Changing a nanobody against a Solanum verrucosum gag domain protein

The target is a retrotransposon gag domain-containing protein from Solanum verrucosum, possibly just one domain of it. The binder is a 113-residue nanobody.

Target sequence: MLAQVVANPVQQGAQAPRTTTHGERVRDFMRMNPPVFHGSKVDEDPQEFIDEVCKILTIMDVGACEKVELAAYQLKGVAQIWFDQWKGEKGNGCVVLWEDFKLAFLNRFFPLEFREAKLVEFMNLK

Starting nanobody: DVQLQASGGGSVQAGGSLRLSCVASQNDSGNFFFGWYRQVPGSQRERVALIHKERTLYAGSVEGRFTISRDNAKNSIYLQMNNLKPEDSAVYYCRAYEDGNYWGQGTQVTVSS

Structure prediction before any mutation:
């Protein structure tokens, strides 16, 4: 039994002071080779993108507001256009939580990924 | 559930070297992120190094002096610490992450002037 008591020593609020700059965290994020997501390519998996990016952001101990900003660097093409519009609808400031971003992203791109996969399966039926 | 056992801490004079080891209880198929962290009393825990597959990341204060590595056959992660400075003194922790987040016990490193 680990009596660190689930100590949740840091309740994730905006508590932990940062010793690195934003530019350094972008560099570090890119060094971990996060996936890229376009939103228009065949065989992109939006769930896999979210899962892998989330793992990298978690191990980097990125703050709540910065998680979405870093993930957005990996959105290209259609996905980038969607993100810019979606974030604009949210207004200014750091009110965008990772869970809100994740739900919106999956709602937008999950049906497209399914339709592309079904088209591939259909083409293989003959 | 992964259990981590860290070792290799000790006391050394400035300029010296130490090698920390962390043994994981579970075979890793290459998906785990591993890291070394350190903490001095009264401060937040600081990320020192990460390794995932063949990618490594270092805090700026230790880059060029510390090297993280792994031995998959032994389920072990190492931190080679060269050119140690008094400001490197801390409790060092290893971390494993994949679907869950797992921490080892701390090992004390003390660097005297």
């Amino acid at each position: 039994m680990l009596a660190q008591v689930v100590a949740n020593p840091v309740q994730q609020g905006a508590q932990a002071p940062r010793t690195t700059t934003h530019g350094e965290r972008v560099r570090d994020f890119m060094r971990m080779n996060p996936p890229v997501f376009h939103g228009s390519k065949v065989d992109e998996d939006p769930q896999e993108f979210i899962d892998e990016v989330c793992k990298i952001l978690t191990i980097m101990d990125v703050g709540a507001c910065e998680k979405v900003e870093l993930a957005a660097y990996q959105l290209k093409g259609v996905a980038q256009i969607w993100f810019d519009q979606w974030k604009g609808e949210k207004g200014n400031g750091c009110v965008v939580l990772w869970e809100d971003f994740k739900l919106a992203f999956l709602n937008r791109f999950f049906p497209l990924e399914f339709r592309e996969a079904k088209l591939v399966e259909f083409m293989n039926l003959k | 559930d992964v259990q981590l056992q860290a070792s290799g801490g000790g006391s050394v004079q400035a300029g010296g070297s130490l090698r920390l080891s962390c043994v994981a209880s579970q075979n890793d198929s290459g998906n785990f992120f591993f890291g070394w962290y350190r903490q001095v009393p009264g401060s937040q825990r600081e990320r020192v190094a990460l390794i995932h597959k063949e990618r490594t990341l270092y805090a700026g204060s230790v880059e060029g002096r510390f090297t993280i590595s792994r031995d998959n056959a032994k389920n072990s992660i190492y931190l080679q610490m060269n050119n140690l400075k008094p400001e490197d003194s801390a409790v060092y922790y290893c971390r494993a992450y994949e679907d869950g987040n797992y921490w080892g016990q701390g090992t004390q490193v003390t660097v005297s002037s």

The site on the target comprises helical residues D28, R31, M32, E52, K55, I56, T58, I59 and M60, plus loop residues N33 and D61, so it mixes hydrophobic side chains with charges. Numbering is sequential along each chain and follows no antibody scheme.

All structures and binding effects here are computed, not measured. Each trial changes the reference, meaning the best design so far, and is compared with it.

Does R55N leave the target bound more firmly in the model than the starting design does?

Result: Yes, predicted binding is firmer. In the nanobody's CDR2, R55 lies against target M32 and N33, while the shorter, neutral asparagine meets only M32. Nanobody R95 also loses its salt bridge to target D61. A compact polar residue may suit this spot, though these contacts alone do not explain the gain. R55N enters the reference.

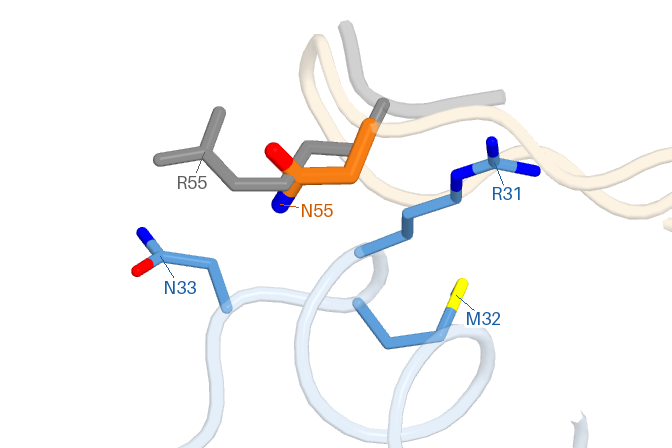
R55N beside target R31, M32 and N33, with the old side chain gray, the new one orange and target residues blue. Only one of the repeated predictions is pictured each time, with dashes for its possible hydrogen bonds; the discussion ignores those that don't recur across predictions.

Would H52W+L57N+R95I be expected to mature affinity?

Result: No, predicted affinity erodes sharply. In the reference, CDR2's H52 grazes target M32 and E52, its L57 rests on target D28 and M32, and CDR3's R95 lies against target I59. The variant cannot be placed reliably. Added bulk at 52, a polar group against methionine or the lost charge at 95 could each be responsible.

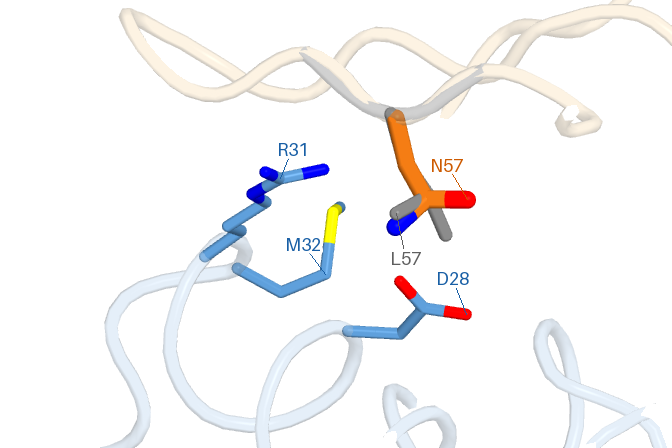
L57N near target D28, R31 and M32, with the variant laid onto the earlier design's pose.

What is the predicted binding outcome of F33K+L50D?

Result: Binding is predicted to be severely impaired. CDR1's F33 covers target M32, K55, I56 and I59, and CDR2's L50 also meets I59. With both replaced, no dependable complex emerges. Burying charges against hydrophobic side chains is costly, which probably matters here, although neither change is tested alone.

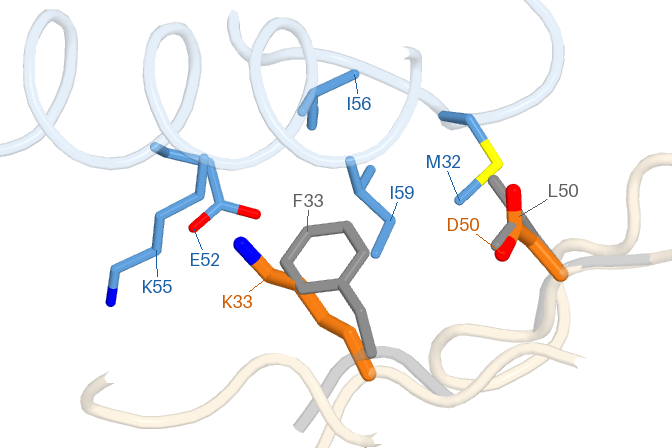
F33K+L50D near target M32, E52, K55, I56 and I59, with the variant laid onto the earlier design's pose.

Is F33P+H52I+L57M tolerated without loss of predicted affinity?

Result: No, much of the predicted affinity is lost. The combination removes the nanobody's ring over target M32, K55, I56 and I59, its histidine near target E52 and its leucine on target D28 and M32. The binding arrangement becomes uncertain. All the replacements are nonpolar, so hydrophobic character alone appears insufficient.

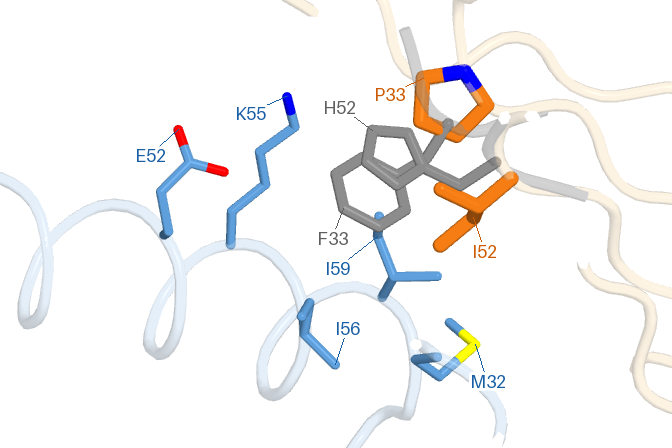
F33P+H52I near target M32, E52, K55, I56 and I59.

How does Y97Q+E98S+D99I affect computed binding strength?

Result: Computed strength decreases greatly. In the reference's CDR3, Y97 lies across target K55, T58 and I59, E98 brushes K55, and D99 forms a salt bridge with it. The variant has no trustworthy placement. It gives up both acids near that lysine along with a broad ring surface, and either loss might hurt.

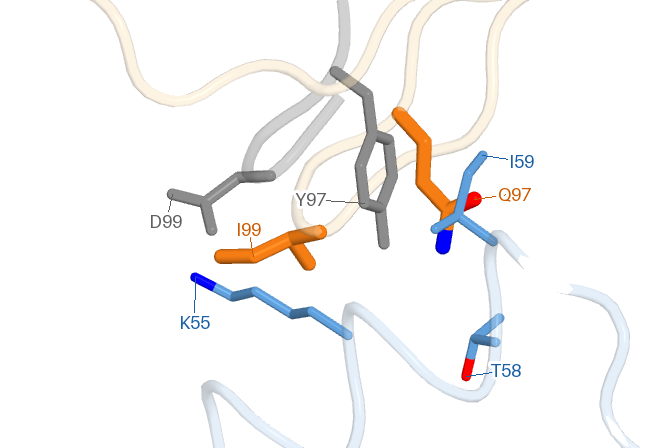
Y97Q+D99I near target K55, T58 and I59.

Is predicted binding diminished in the L57R+D99R variant?

Result: Yes, it is predicted to be heavily diminished. Arginine replaces both the leucine against target D28 and M32 and the aspartate paired with target K55, and the model finds no convincing fit. Repulsion is plausible, since nanobody position 57 lies near target R31 and position 99 near K55.

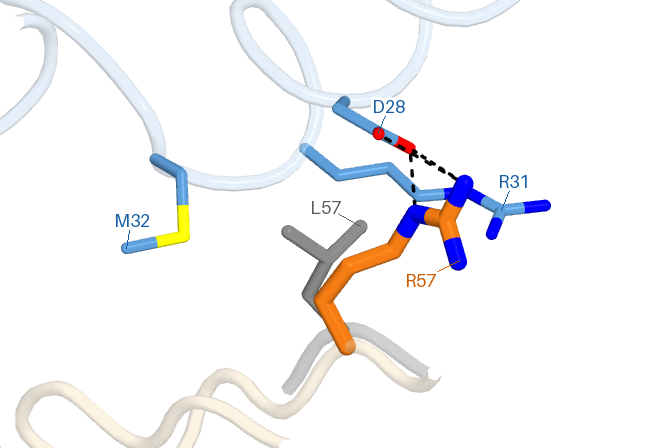
L57R near target D28, R31 and M32.

Would E98G hold the target more firmly than the reference in the model?

Result: No, the predicted hold is far weaker. Glutamate and glycine at this CDR3 position both make only glancing contact with target K55, yet the nanobody sits differently. The direct contacts do not explain the loss. Glycine may loosen the loop in this particular sequence.

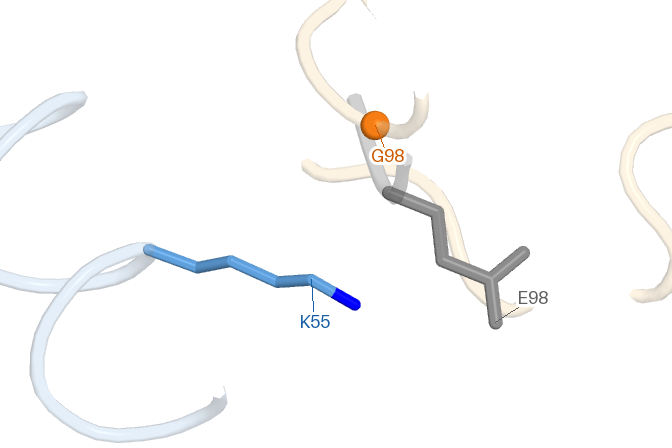
E98G beside target K55.

Does N55R+L57A+Y97L count as affinity maturation in the prediction?

Result: No, predicted affinity falls steeply. Nanobody R55 again reaches target M32 and N33, A57 keeps target D28 but loses M32, and L97 meets target K55, T58 and I59 as tyrosine does. The binder repositions, adding salt bridges from its R45 to target D61 and its R47 to target D28, plus contact between its L50 and target M32. These additions evidently fail to compensate for undoing R55N and trimming the other side chains.

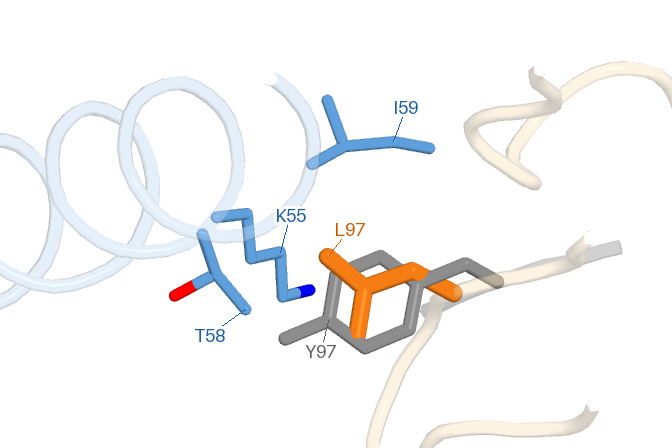
Y97L beside target K55, T58 and I59.

How is the modelled binding of N55P best described?

Result: Modelled binding is impaired. Proline keeps the contact with target M32 and adds target N33. It also removes a polar amide and constrains the CDR2 backbone, either of which could outweigh the added contact.

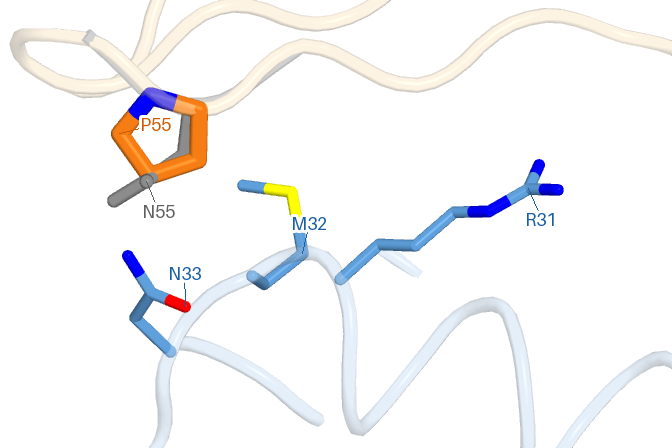
N55P near target R31, M32 and N33, with the old binder laid onto the new pose.

Can the nanobody take N55W and keep its predicted affinity?

Result: No, predicted affinity is lost. Tryptophan spans target M32 and N33, and the binder moves. Its L50 gains target M32, its H52 hydrogen-bonds to target E52, and its R95 pairs with target D61 again. The longer list of contacts does not explain the decline. Like arginine and proline, tryptophan reaches N33 and fares worse than asparagine, which suggests that contact offers little.

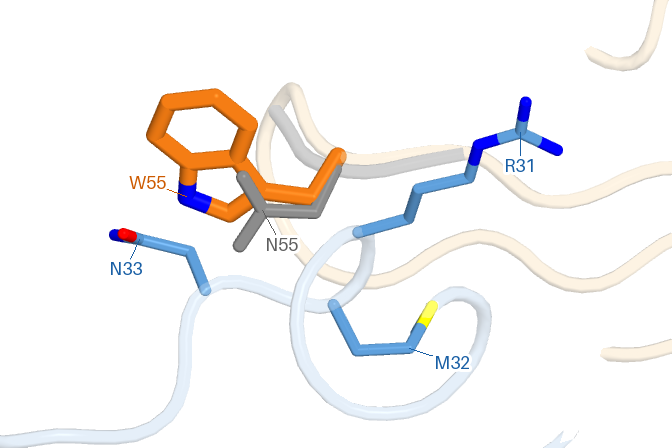
N55W near target R31, M32 and N33, with the old binder laid onto the new pose.

What impact does N55Q+Y97K have on predicted binding strength?

Result: Predicted strength drops by a wide margin. Glutamine lengthens the amide beside target M32, while lysine replaces the ring on target K55, T58 and I59. The complex can no longer be modelled with confidence. A positive charge facing K55 is a likely problem, but the two changes are not separated.

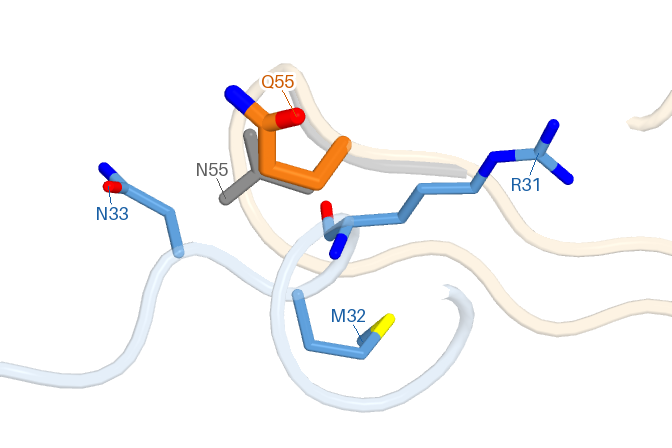
N55Q near target R31, M32 and N33, with the variant laid onto the earlier design's pose.

Does F33I+N55H+L57H diminish binding in the model?

Result: Yes, modelled binding is greatly diminished. All the replaced nanobody residues touch target M32 in the reference, and no reliable arrangement is found without them. Swapping a flat ring for a branched chain while adding two polar rings may spoil the fit around that methionine.

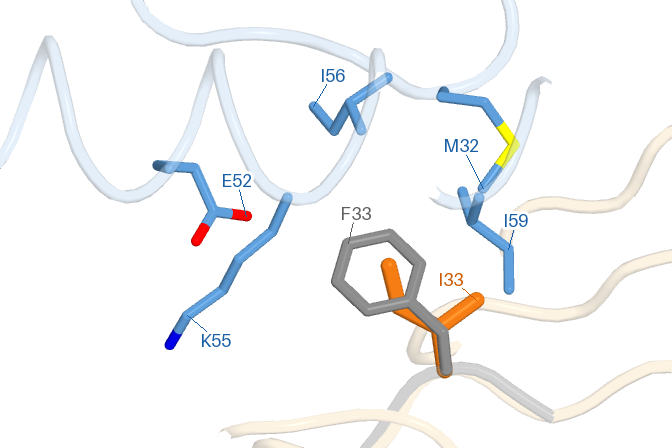
F33I near target M32, E52, K55, I56 and I59, with the variant laid onto the earlier design's pose.

Is L57Y+R95L+D99N predicted to grip the target more firmly than the reference?

Result: No, it is predicted to grip far less firmly. The changes enlarge the residue on target D28 and M32, shorten the one on target I59 and neutralize the salt-bridge partner of target K55. Where the variant would sit is unclear. Both crowding and lost charge are possible causes.

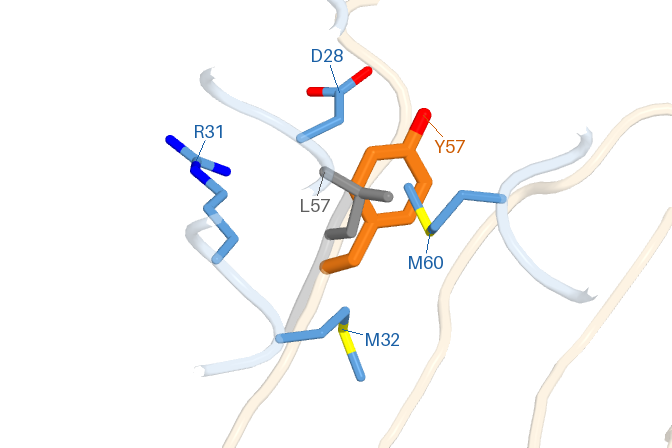
L57Y near target D28, R31, M32 and M60.

Would Y97W be considered affinity-maturing on the computed evidence?

Result: No, computed affinity erodes badly. Tyrosine fits against target K55, T58 and I59, whereas tryptophan yields no credible complex. Because this change stands alone, it shows that an aromatic ring is not enough at nanobody position 97. The larger ring may simply lack room.

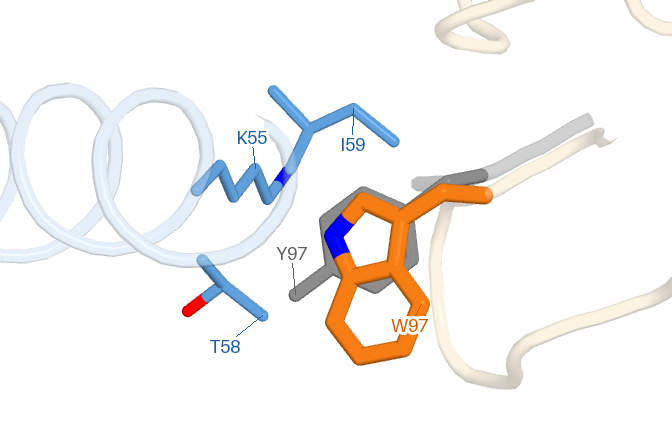
Y97W beside target K55, T58 and I59.

What binding outcome does the model give for F33P+Y97V?

Result: Predicted binding improves. Nanobody P33 keeps target K55 and I59 but gives up M32 and I56, while V97 retains tyrosine's partners, target K55, T58 and I59. The binder settles into a new position, where its Y37 hydrogen-bonds to target D61, its H52 hydrogen-bonds to target E52, and its L50 reaches target M60.

Shrinking both side chains may permit this seating, though neither can be credited separately. F33P also appears in an earlier, poorer combination, so its company seems to matter. Both changes join R55N in the reference.

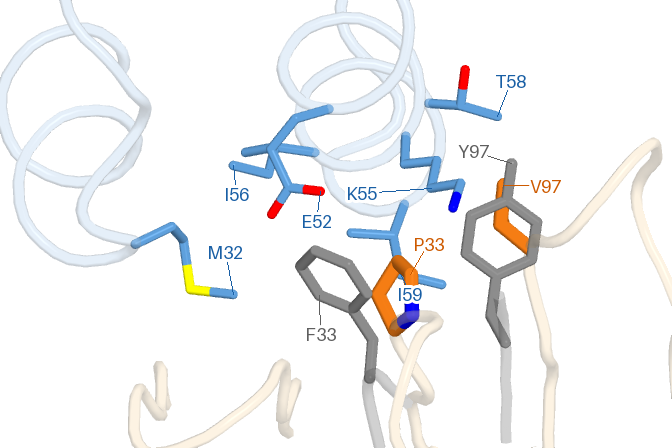
F33P+Y97V near target M32, E52, K55, I56, T58 and I59.

Is N31Y+N55L accommodated at no cost to modelled affinity?

Result: No, modelled affinity declines. In CDR1, N31 only skims target K55, while Y31 forms a backbone hydrogen bond with it. In this reference, nanobody N55 hydrogen-bonds to the backbone of target M32. Leucine touches M32 and N33 but cannot supply that bond. Its loss may outweigh the gains, which include nanobody Y37 against target D61 and L50 against target M32.

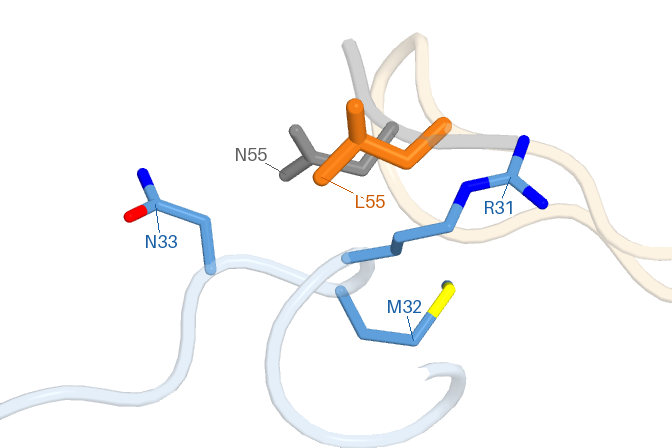
N55L beside target R31, M32 and N33.

Which way does N55G+L57N move predicted binding strength?

Result: Predicted strength decreases dramatically. Glycine removes the amide bonded to the target M32 backbone, and asparagine replaces the leucine now resting on target D28, R31 and M32. The model cannot settle on a placement. CDR2 probably loses both polar and hydrophobic support around M32.

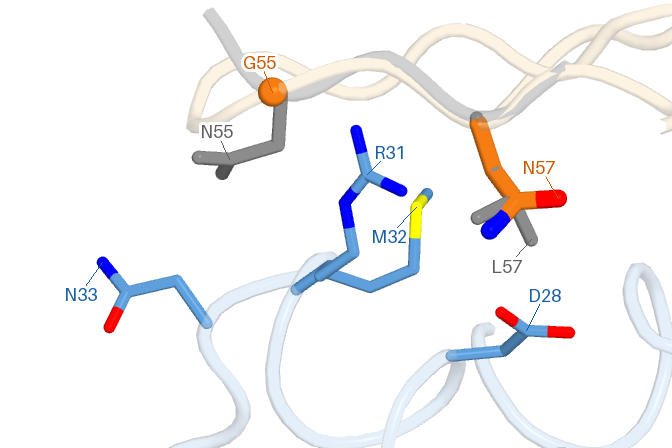
N55G+L57N near target D28, R31, M32 and N33, with the variant laid onto the earlier design's pose.

Is computed binding diminished by G30S+P33Y+E98G?

Result: No, computed binding is enhanced. Nanobody Y33 keeps target K55 and I59, extends over M32, E52 and I56, and hydrogen-bonds to E52. CDR1 position 30 has no lasting target contact before or after, and position 98 still only grazes target K55. Nanobody L50 gains target M32 and R95 gains target T58. Meanwhile, Y37 loses its hydrogen bond to target D61, and H52 loses its bond to target E52 and its contact with I56.

Tyrosine plausibly helps by covering the hydrophobic patch while offering a hydroxyl to the neighboring acid, but no variant isolates it. E98G, damaging alone in an earlier reference, is accommodated in this setting. All three changes are carried forward.

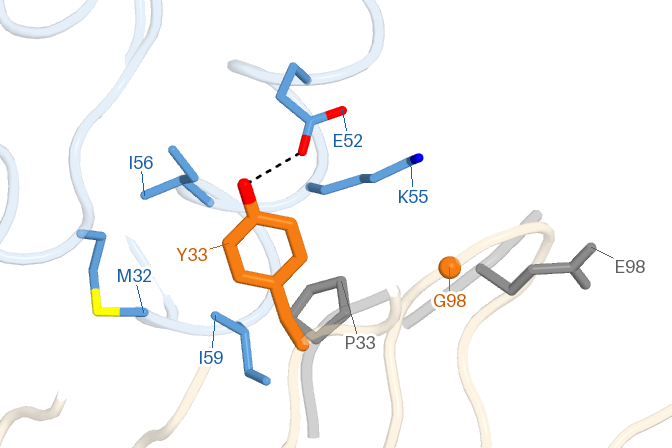
P33Y+E98G near target M32, E52, K55, I56 and I59.

Does L57Y give a firmer predicted hold than the reference?

Result: No, the predicted hold is less firm. Leucine meets target D28 and M32, but tyrosine keeps only D28. Nanobody R47 also loses its salt bridge to target D28, and L50 loses target M60. The bulkier ring appears to fit poorly and disturb its neighbors, so L57 stays.

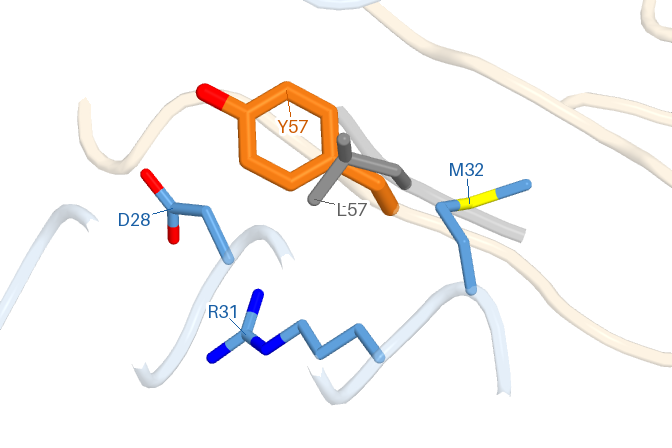
L57Y beside target D28, R31 and M32.

The best design overall carries G30S+F33Y+R55N+Y97V+E98G relative to the start. It is predicted to bind far better than the starting nanobody, and its interface is modelled with confidence.

Final sequence: DVQLQASGGGSVQAGGSLRLSCVASQNDSSNFYFGWYRQVPGSQRERVALIHKENTLYAGSVEGRFTISRDNAKNSIYLQMNNLKPEDSAVYYCRAVGDGNYWGQGTQVTVSS

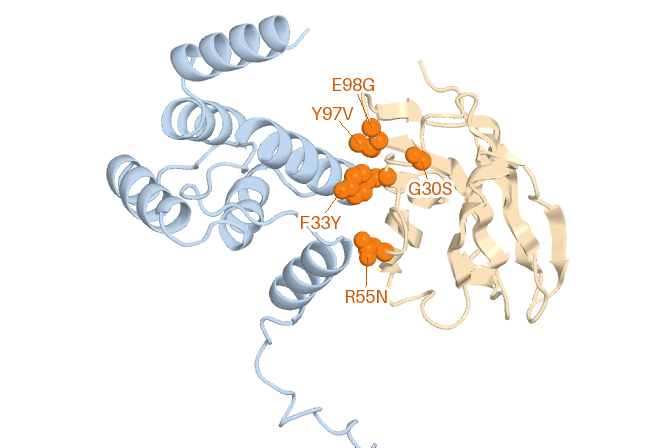
The whole final complex, with the target pale blue, the binder pale orange and side chains that differ from the start as orange spheres.

The predictions favor a binder that covers the target's hydrophobic M32, I56, I59 and M60 while pairing with the charges around them. Nanobody Y33 does both, spanning the patch and hydrogen-bonding to target E52. Leucine serves at position 50, against target M32, I59 and M60, and at 57, against target D28 and M32. A small amide, asparagine, is preferred at 55 beside target M32. Compact valine works at 97 against target K55, T58 and I59, though it is tested only alongside proline or tyrosine at 33.

Polar contacts complete the modelled interface. Framework R47 pairs with target D28 and hydrogen-bonds to the M60 backbone, framework E63 pairs with target R31, and framework Y37 bonds to the target I59 backbone. These three are never varied, so their importance is inferred from contacts. CDR3's R95 pairs with target D61 and bonds to the T58 backbone.

The predictions disfavor tryptophan at nanobody position 97, tyrosine at 57, and arginine, proline or tryptophan at 55. Less directly, the combined changes argue against charges on the hydrophobic patch, positive residues facing target K55, and replacing L57, R95 or D99. Extra contacts do not guarantee better predicted binding, and a change such as E98G has to be judged in the sequence that carries it.